User: The target is an Acetyltransferase (GNAT) family protein from Actinomycetes, and the sequence may be one domain of it. The starting binder is a 69-residue minibinder.
Target sequence: MAERLRGHSLFWATARLETELVGFVNVLGDGGLHAILMDTCVSPRRQGLGTGTRLVDTAAQEARRRGCRWLHVDYDPPLAAFYENGCGMSPTSAALLDLGSASKAARVSHPSHGLPGTQ
Starting binder sequence: SEEDFIVLSKDSDPEEIEKSLIEIAEFLLDKYGINESDDKVYETILSLYSSFFGDKGEEILEKIIKKRQ

Here is the predicted structure of the unmutated complex.
């Protein structure tokens, strides 16, 4: 299990107010043009103050510096306004297949690889 | 903005990496709370630790959780 979950983080970013960590994002890469935001998280006390938007922008700038062309994110429906409107990301079609299910009729739930309350 | 943003990667200073990952684990555990049955938060932090500490990542994370009791 742990070896299969071993991360392929390209980089991660933190947001701080002086010495207090108030935000975090992990970014995975495919070794090429694609970067994936994972585990975006902002302190509840920073909600609505733009910290999440600036954290994502920091990640986007670093991914661009590293030669990535596309920044991807997979998010729960309540976060659509944050990513689409706040961060300017364009929604696309995406799908998940649950590889842990043995059922022939297994249904795929709406997935999230991130933690709750990521804005 | 009023925040400072810091970017780190596997190529960063190992001491900075370790400090950052400890601070991130503390931040996530404080925000979401953790008990031994909450696999989602644990797996997220473990994935980060395993990326940079390999098989030792679980041992390191368990020490942090134990200290926080």
């Amino acid at each position: 299990m742990a070896e299969r979950l071993r991360g392929h983080s390209l980089f991660w970013a933190t947001a701080r107010l002086e010495t207090e960590l108030v935000g975090f994002v992990n970014v995975l890469g495919d070794g090429g043009l694609h970067a994936i935001l994972m585990d975006t998280c902002v302190s509840p006390r920073r909600q609505g103050l733009g910290t999440g938007t600036r954290l994502v922008d920091t990640a986007a700038q670093e991914a661009r510096r590293r030669g990535c062309r596309w920044l991807h994110v997979d998010y729960d429906p309540p976060l659509a306004a944050f990513y689409e409107n706040g961060c300017g990301m364009s929604p696309t079609s995406a799908a998940l297949l649950d590889l842990g299910s043995a059922s022939k009729a297994a249904r795929v739930s709406h997935p999230s690889h991130g933690l709750p309350g990521t804005q | 903005s009023e925040e400072d943003f810091i970017v780190l990667s596997k190529d960063s200073d190992p001491e900075e990496i370790e400090k950052s990952l400890i601070e991130i684990a503390e931040f996530l555990l404080d925000k979401y709370g953790i008990n031994e049955s909450d696999d989602k938060v644990y797996e997220t932090i473990l994935s980060l630790y395993s990326s940079f500490f390999g098989d030792k990542g679980e041992e390191i994370l368990e020490k942090i959780i134990k200290k926080r009791q």
How does the starting design sit on the target?

Model: Everything here, from the poses to the effects on binding, is computed by structure-based prediction; none of it is measured. In the model, the binder's first strand pairs with the target strand around W12: binder D4, I6 and L8 make backbone H-bonds with target R16, T14 and W12. Binder F5 lies against target A15, R54, L55 and T58, while binder E3 forms salt bridges with target R46 and R54. Helix 1 of the binder adds F27, which packs against target L21, V22, C41, V42 and S43, and K31, which reaches the backbone of target V42 and G117. From helix 2, binder F52 touches target S9 and W12.

User: Take a variant with three substitutions in helix 1: E23W, I24W and F27Q. What happens?

Model: It is predicted to rank lower than the starting design, which remains the best design so far. E23 had a salt bridge with target R16; W23 instead packs on target L21, V22, G23, F24 and C41. W24 keeps target F24 but leaves W12 and T14, and Q27 retains only C41 from F27's broad contact. The whole pose shifts, so the loss can't be pinned on one substitution. A likely factor is that a polar Q suits this greasy patch less well than F.

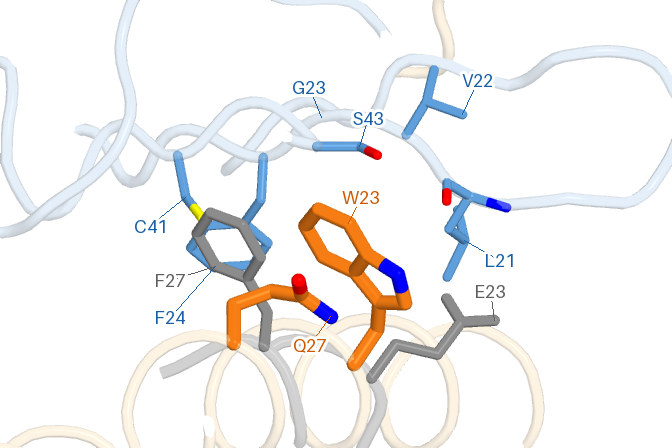
Close-up of E23W and F27Q, with the old binder laid onto the new pose: old side chains gray, new ones orange, and target residues L21, V22, G23, F24, C41 and S43 blue. Each close-up shows one of several predicted models, with close polar atoms joined by dashes; the description keeps to bonds found in a majority of the models.

User: Now a single substitution on strand 1, I6E, again from the starting design. Does a charge matter there?

Model: Hardly: the variant ranks about level, and I6 stays. Before and after, residue 6 is held by the same backbone H-bond with target T14, and neither side chain makes a steady contact. That probably explains why swapping a greasy side chain for an acidic one changes so little.

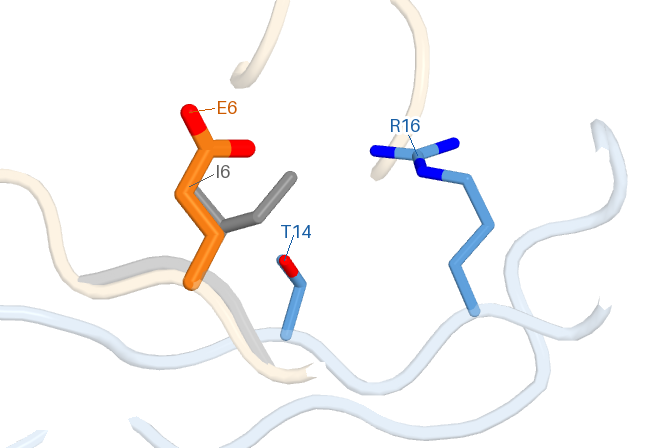
Close-up of I6E beside target T14 and R16.

User: Next, three together: L8F on strand 1, I24V on helix 1 and F52Y on helix 2. Where does that land?

Model: This variant ranks higher and becomes the best design so far, so all three substitutions carry forward. F8 keeps L8's backbone H-bond with target W12 and still packs on that ring. V24 touches only target F24, where I24 also reached W12 and T14. Y52 holds the old contacts with target S9 and W12 and adds an H-bond to S9. The extra H-bond and an aromatic side chain facing W12 may both help, but the three arrive together and their shares are unknown.

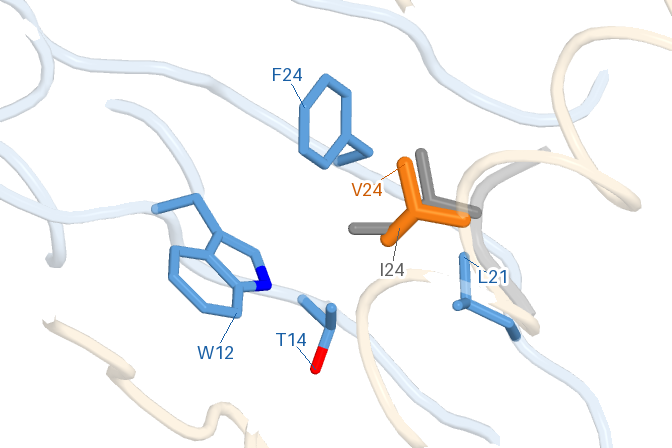
Close-up of I24V near target W12, T14, L21 and F24.

User: From that design, try I6E, F8V and K31Q. Strand 1 changes twice and helix 1 once.

Model: The predicted rank is lower, so the best design so far is unchanged. E6 gains a salt bridge with target R16, and V8 keeps both the backbone H-bond and the packing on target W12. At position 31, K packed on target C41 and P44 and made an H-bond to the backbone of V42; Q packs on C41 and S43 without that H-bond. Losing it plausibly hurts, though F8V could contribute too.

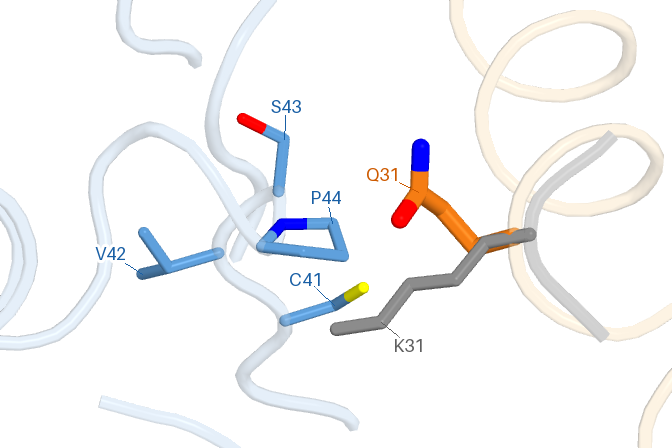
Close-up of K31Q near target C41, V42, S43 and P44.

User: What about L21Q and F27L in helix 1, with T44V in helix 2?

Model: Far lower, by prediction, and none of the three is kept. L21 packed on target W12, whereas Q21 only grazes it. F27 covered target L21, V22, G23, F24, C41, V42 and S43; L27 is left with L21 and C41. V44 loses T44's contacts with target D39 and L115. The smaller L probably fills the patch around C41 less completely than F, but three weakened positions share the blame.

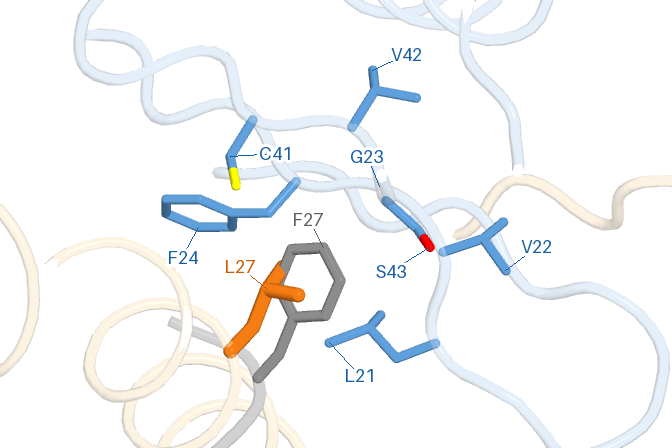
Close-up of F27L near target L21, V22, G23, F24, C41, V42 and S43.

User: Consider V7I on strand 1, S9G in the loop after it, and Y52F on helix 2.

Model: That combination ranks lower and is set aside. I7 keeps V7's contacts with target F11 and E62 and adds A13. G9, however, gives up S9's packing on target F11 and its H-bond to R66, and F52 still packs on target S9 and W12 but lacks Y52's H-bond to S9. Two polar links disappear together, a reasonable suspect, though the variant can't say which matters more.

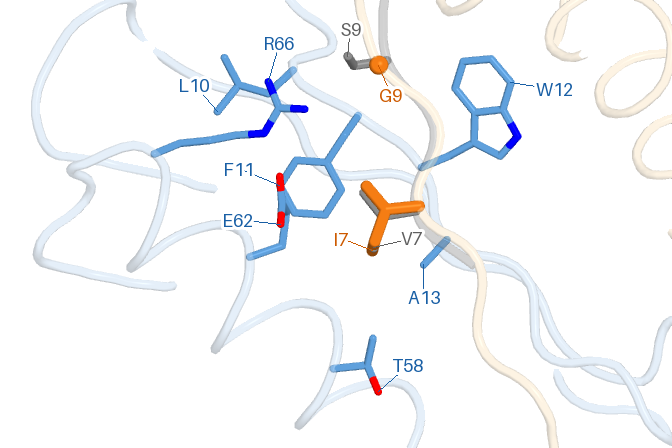
Close-up of V7I and S9G near target L10, F11, W12, A13, T58, E62 and R66.

User: Then F5G on strand 1, L28F on helix 1 and D55L in a loop?

Model: The variant drops far below the best design so far. F5 packed on target A15, R54, L55 and T58; G5 has no side chain to do so and is only loosely near T14, L55 and T58. F28 keeps target F24 and C41 but loses L115, and residue 55 has no steady target contact either way. The emptied space at position 5 is a likely contributor, not a proven sole cause.

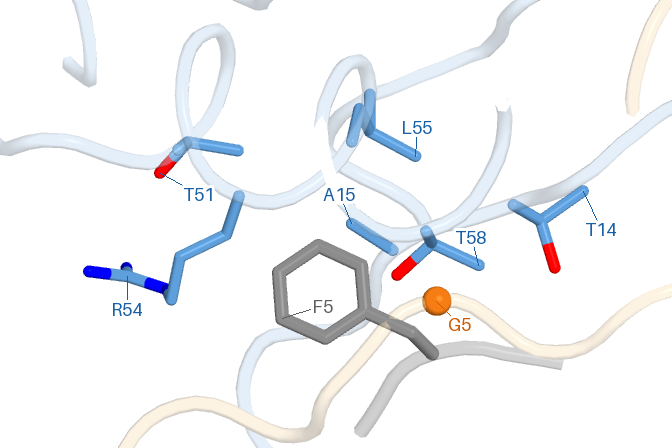
Close-up of F5G near target T14, A15, T51, R54, L55 and T58.

User: Suppose strand 1 takes I6K and F8P while helix 1 takes K31Q.

Model: Here too the predicted rank is far lower. K6 preserves the backbone H-bond with target T14. P8 still packs on target W12, but the backbone H-bonding there is gone, and Q31 keeps only C41, losing P44 and the H-bond to the backbone of V42. Proline can't make the full set of backbone H-bonds a strand uses, which probably counts against it here, alongside the other two changes.

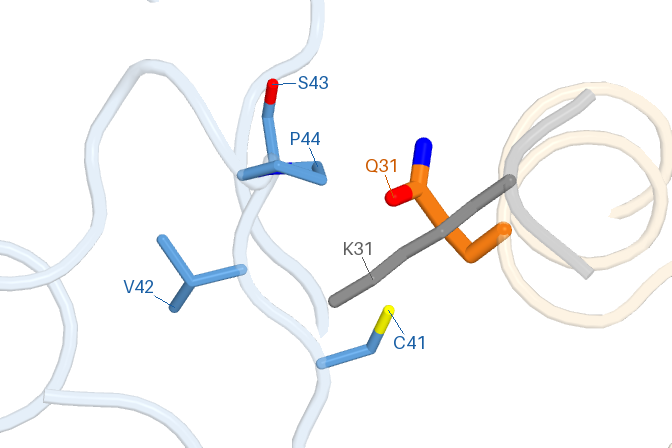
Close-up of K31Q near target C41, V42, S43 and P44.

User: Now K10P alone, in the loop after strand 1. K10 has no steady contact with the target.

Model: Even so, it ranks lower, and K10 stays. P10 comes loosely near target S9 and L10, so no contact is lost that would explain the drop. Proline's stiffness may suit this loop poorly, but that is only a guess.

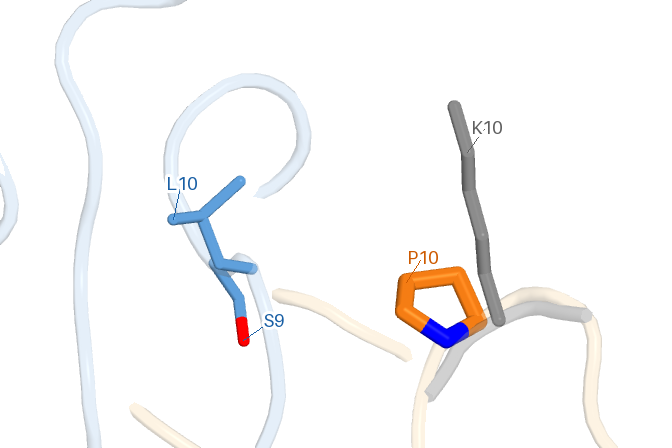
Close-up of K10P near target S9 and L10.

User: And L61F alone, on helix 3, away from the interface?

Model: The best design so far keeps L61, because F61 ranks lower. Neither side chain has a steady target contact, so the interface offers no explanation. The larger ring might fit less well within the binder itself, which the contacts can't confirm.

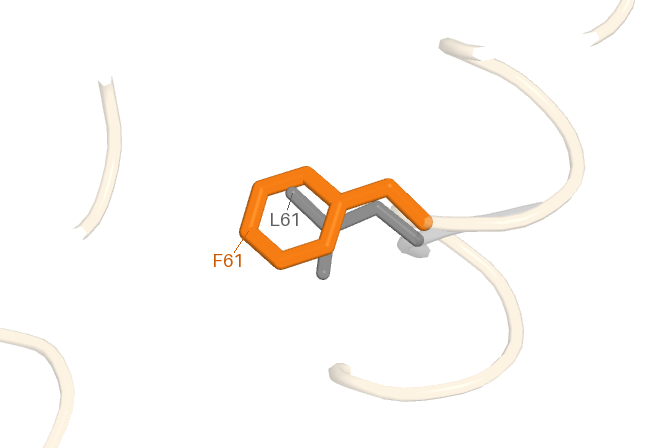
Close-up of L61F, with no target residue close enough to be drawn.

User: Y49F, also alone, removes a hydroxyl on helix 2. Does it register?

Model: Yes, it ranks higher, and F49 joins F8, V24 and Y52 in the best design so far. Residue 49 touches no target residue before or after. Nearby, binder L46 now packs on target L5, but that small gain may not be the reason; the contacts leave the improvement largely unexplained.

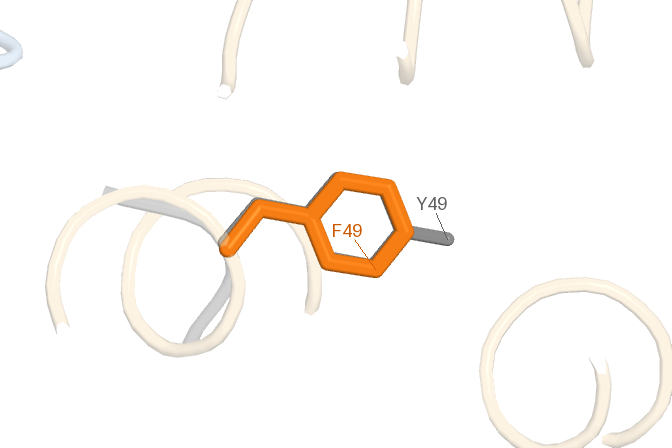
Close-up of Y49F, with no target residue close enough to be drawn.

User: Building on that, take E3V and D4E near the start of the binder, plus K10P again.

Model: The prediction puts this variant lower. E3 made salt bridges with target R46 and R54, an H-bond to T51 and contact with L17; V3 merely packs on A15. E4 retains D4's backbone H-bond with target R16, and P10 again sits loosely by S9 and L10. Losing a negative charge beside two arginines is a plausible cost, but K10P already ranked lower by itself, so the share due to E3V is unclear.

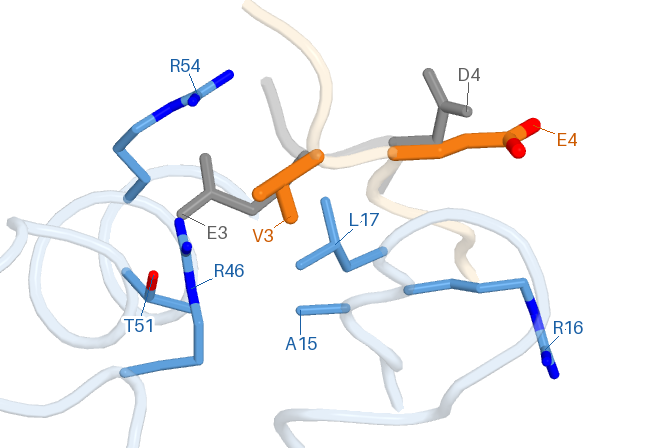
Close-up of E3V and D4E near target A15, R16, L17, R46, T51 and R54.

User: How about F5E and F8P on strand 1, with L46V on helix 2?

Model: Far lower again. E5 makes a backbone H-bond with target R16 but loses all of F5's packing on A15, R54, L55 and T58. P8 gives up both the backbone H-bond and the packing on target W12, moving to T58 and E62, while V46 loses L5. A charged side chain likely replaces a greasy ring poorly at position 5, though the proline may do as much damage.

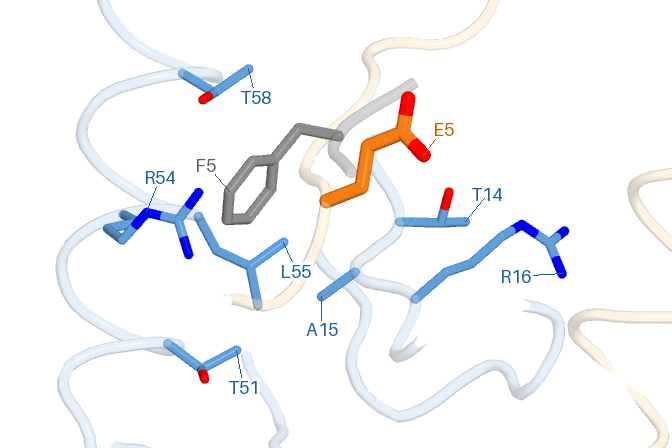
Close-up of F5E near target T14, A15, R16, T51, R54, L55 and T58.

User: Try F8I on strand 1 together with S47F and S50D on helix 2.

Model: This one also ranks far lower. I8 keeps the backbone H-bond and packing with target W12. F47 picks up target G7 and L28, and D50 trades L5 for A2. Elsewhere, binder L46 leaves target L5 and binder D55 loses its salt bridge with R6. The disturbed helix 2 end may matter, but the contacts don't separate it from F8I.

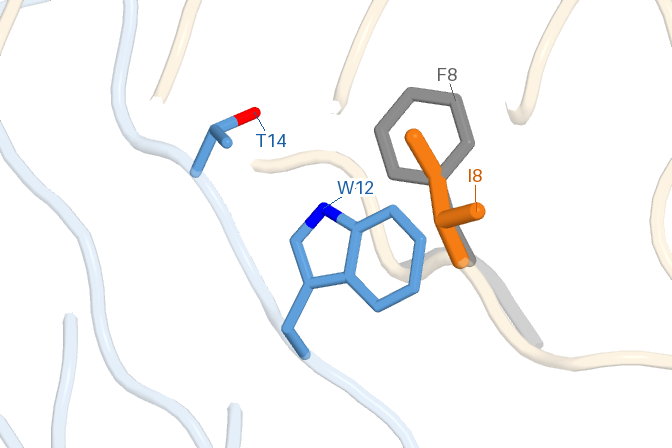
Close-up of F8I near target W12 and T14.

User: I6E once more, now by itself on the updated design?

Model: About level, as it was on the starting design, so I6 remains. The backbone H-bond with target T14 is again unchanged, and E6 adds no side-chain contact. Position 6 seems tolerant because its backbone does the work.

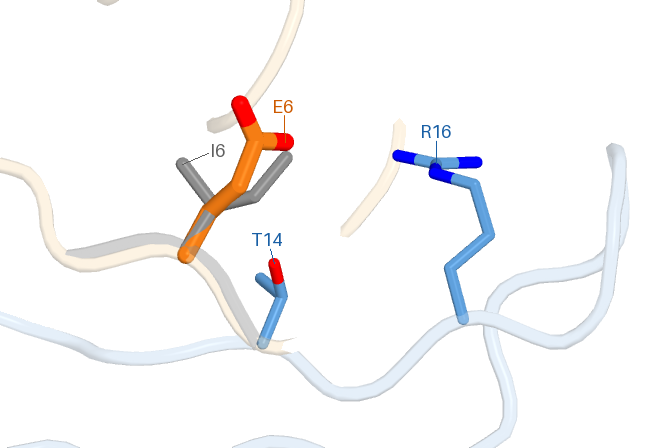
Close-up of I6E beside target T14 and R16.

User: What do V24Q and K31I on helix 1 do alongside K40H on helix 2?

Model: They rank lower as a set. Q24 still packs on target F24, and H40 swaps an H-bond to the backbone of S112 for one to the backbone of G114. I31 holds P44 but loses C41 and K31's H-bonds to the backbone of V42 and G117. A greasy I can't replace those H-bonds, a likely part of the loss.

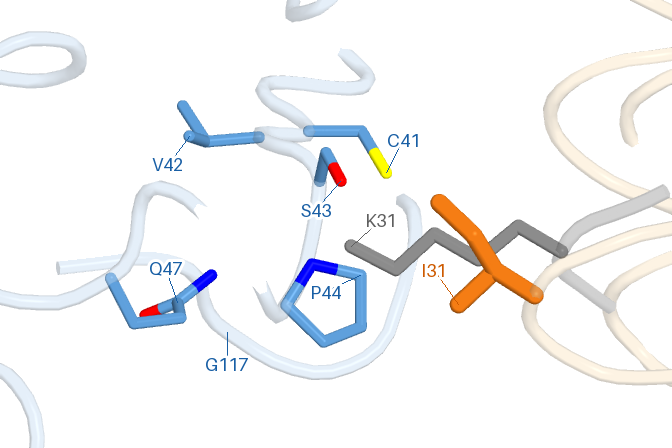
Close-up of K31I near target C41, V42, S43, P44, Q47 and G117.

User: F8V alone, then. It separates position 8 from its earlier partners.

Model: On its own it ranks lower, and F8 stays. V8 keeps the backbone H-bond and still packs on target W12, and binder E2 even gains a salt bridge with R46. The likeliest difference is size and aromaticity: V offers W12 a smaller, non-aromatic surface than F.

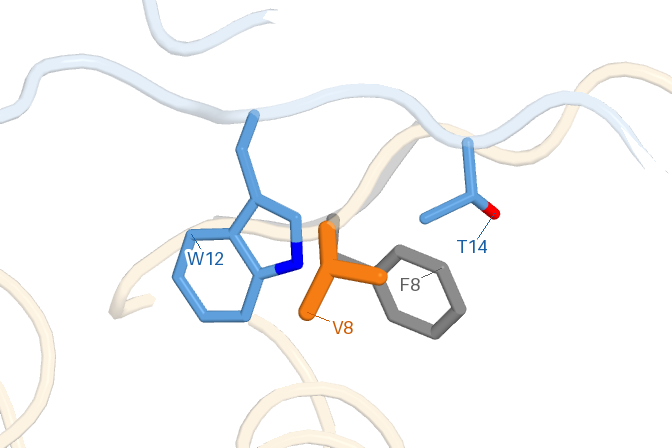
Close-up of F8V near target W12 and T14.

User: Which design stands as the overall best?

Model: The one carrying L8F, I24V, F52Y and Y49F, which is predicted to rank far higher than the starting design.
Final binder sequence: SEEDFIVFSKDSDPEEIEKSLIEVAEFLLDKYGINESDDKVYETILSLFSSYFGDKGEEILEKIIKKRQ

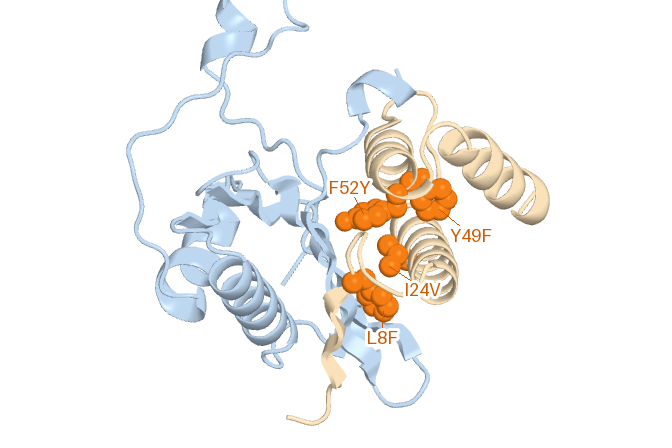
The whole final complex, target pale blue and binder pale orange, with the side chains that differ from the start as orange spheres.

User: So what does this target want from a binder?

Model: The predictions favor a strand that pairs with target W12, T14 and R16, with F at position 8 facing W12. V there ranks lower alone, and I and P do so in combinations. Position 5 appears to want a large greasy ring against A15, L55 and T58, and position 27 another against the patch from L21 to F24 and C41; their replacements fared badly, but always with other changes. Near target R46 and R54, an acidic E3 looks suitable. K31 is best left able to reach the backbone of V42 and G117, since Q and I both appear in lower-ranked variants. S9 and Y52 supply polar links to R66 and S9 of the target, with similar doubt.

Position 6 accepts I or E equally. Avoid proline at positions 8 and 10, with firm support only at 10, where it was tried alone. Residues off the interface still count: F49 helps and F61 hurts, for reasons the contacts don't reveal.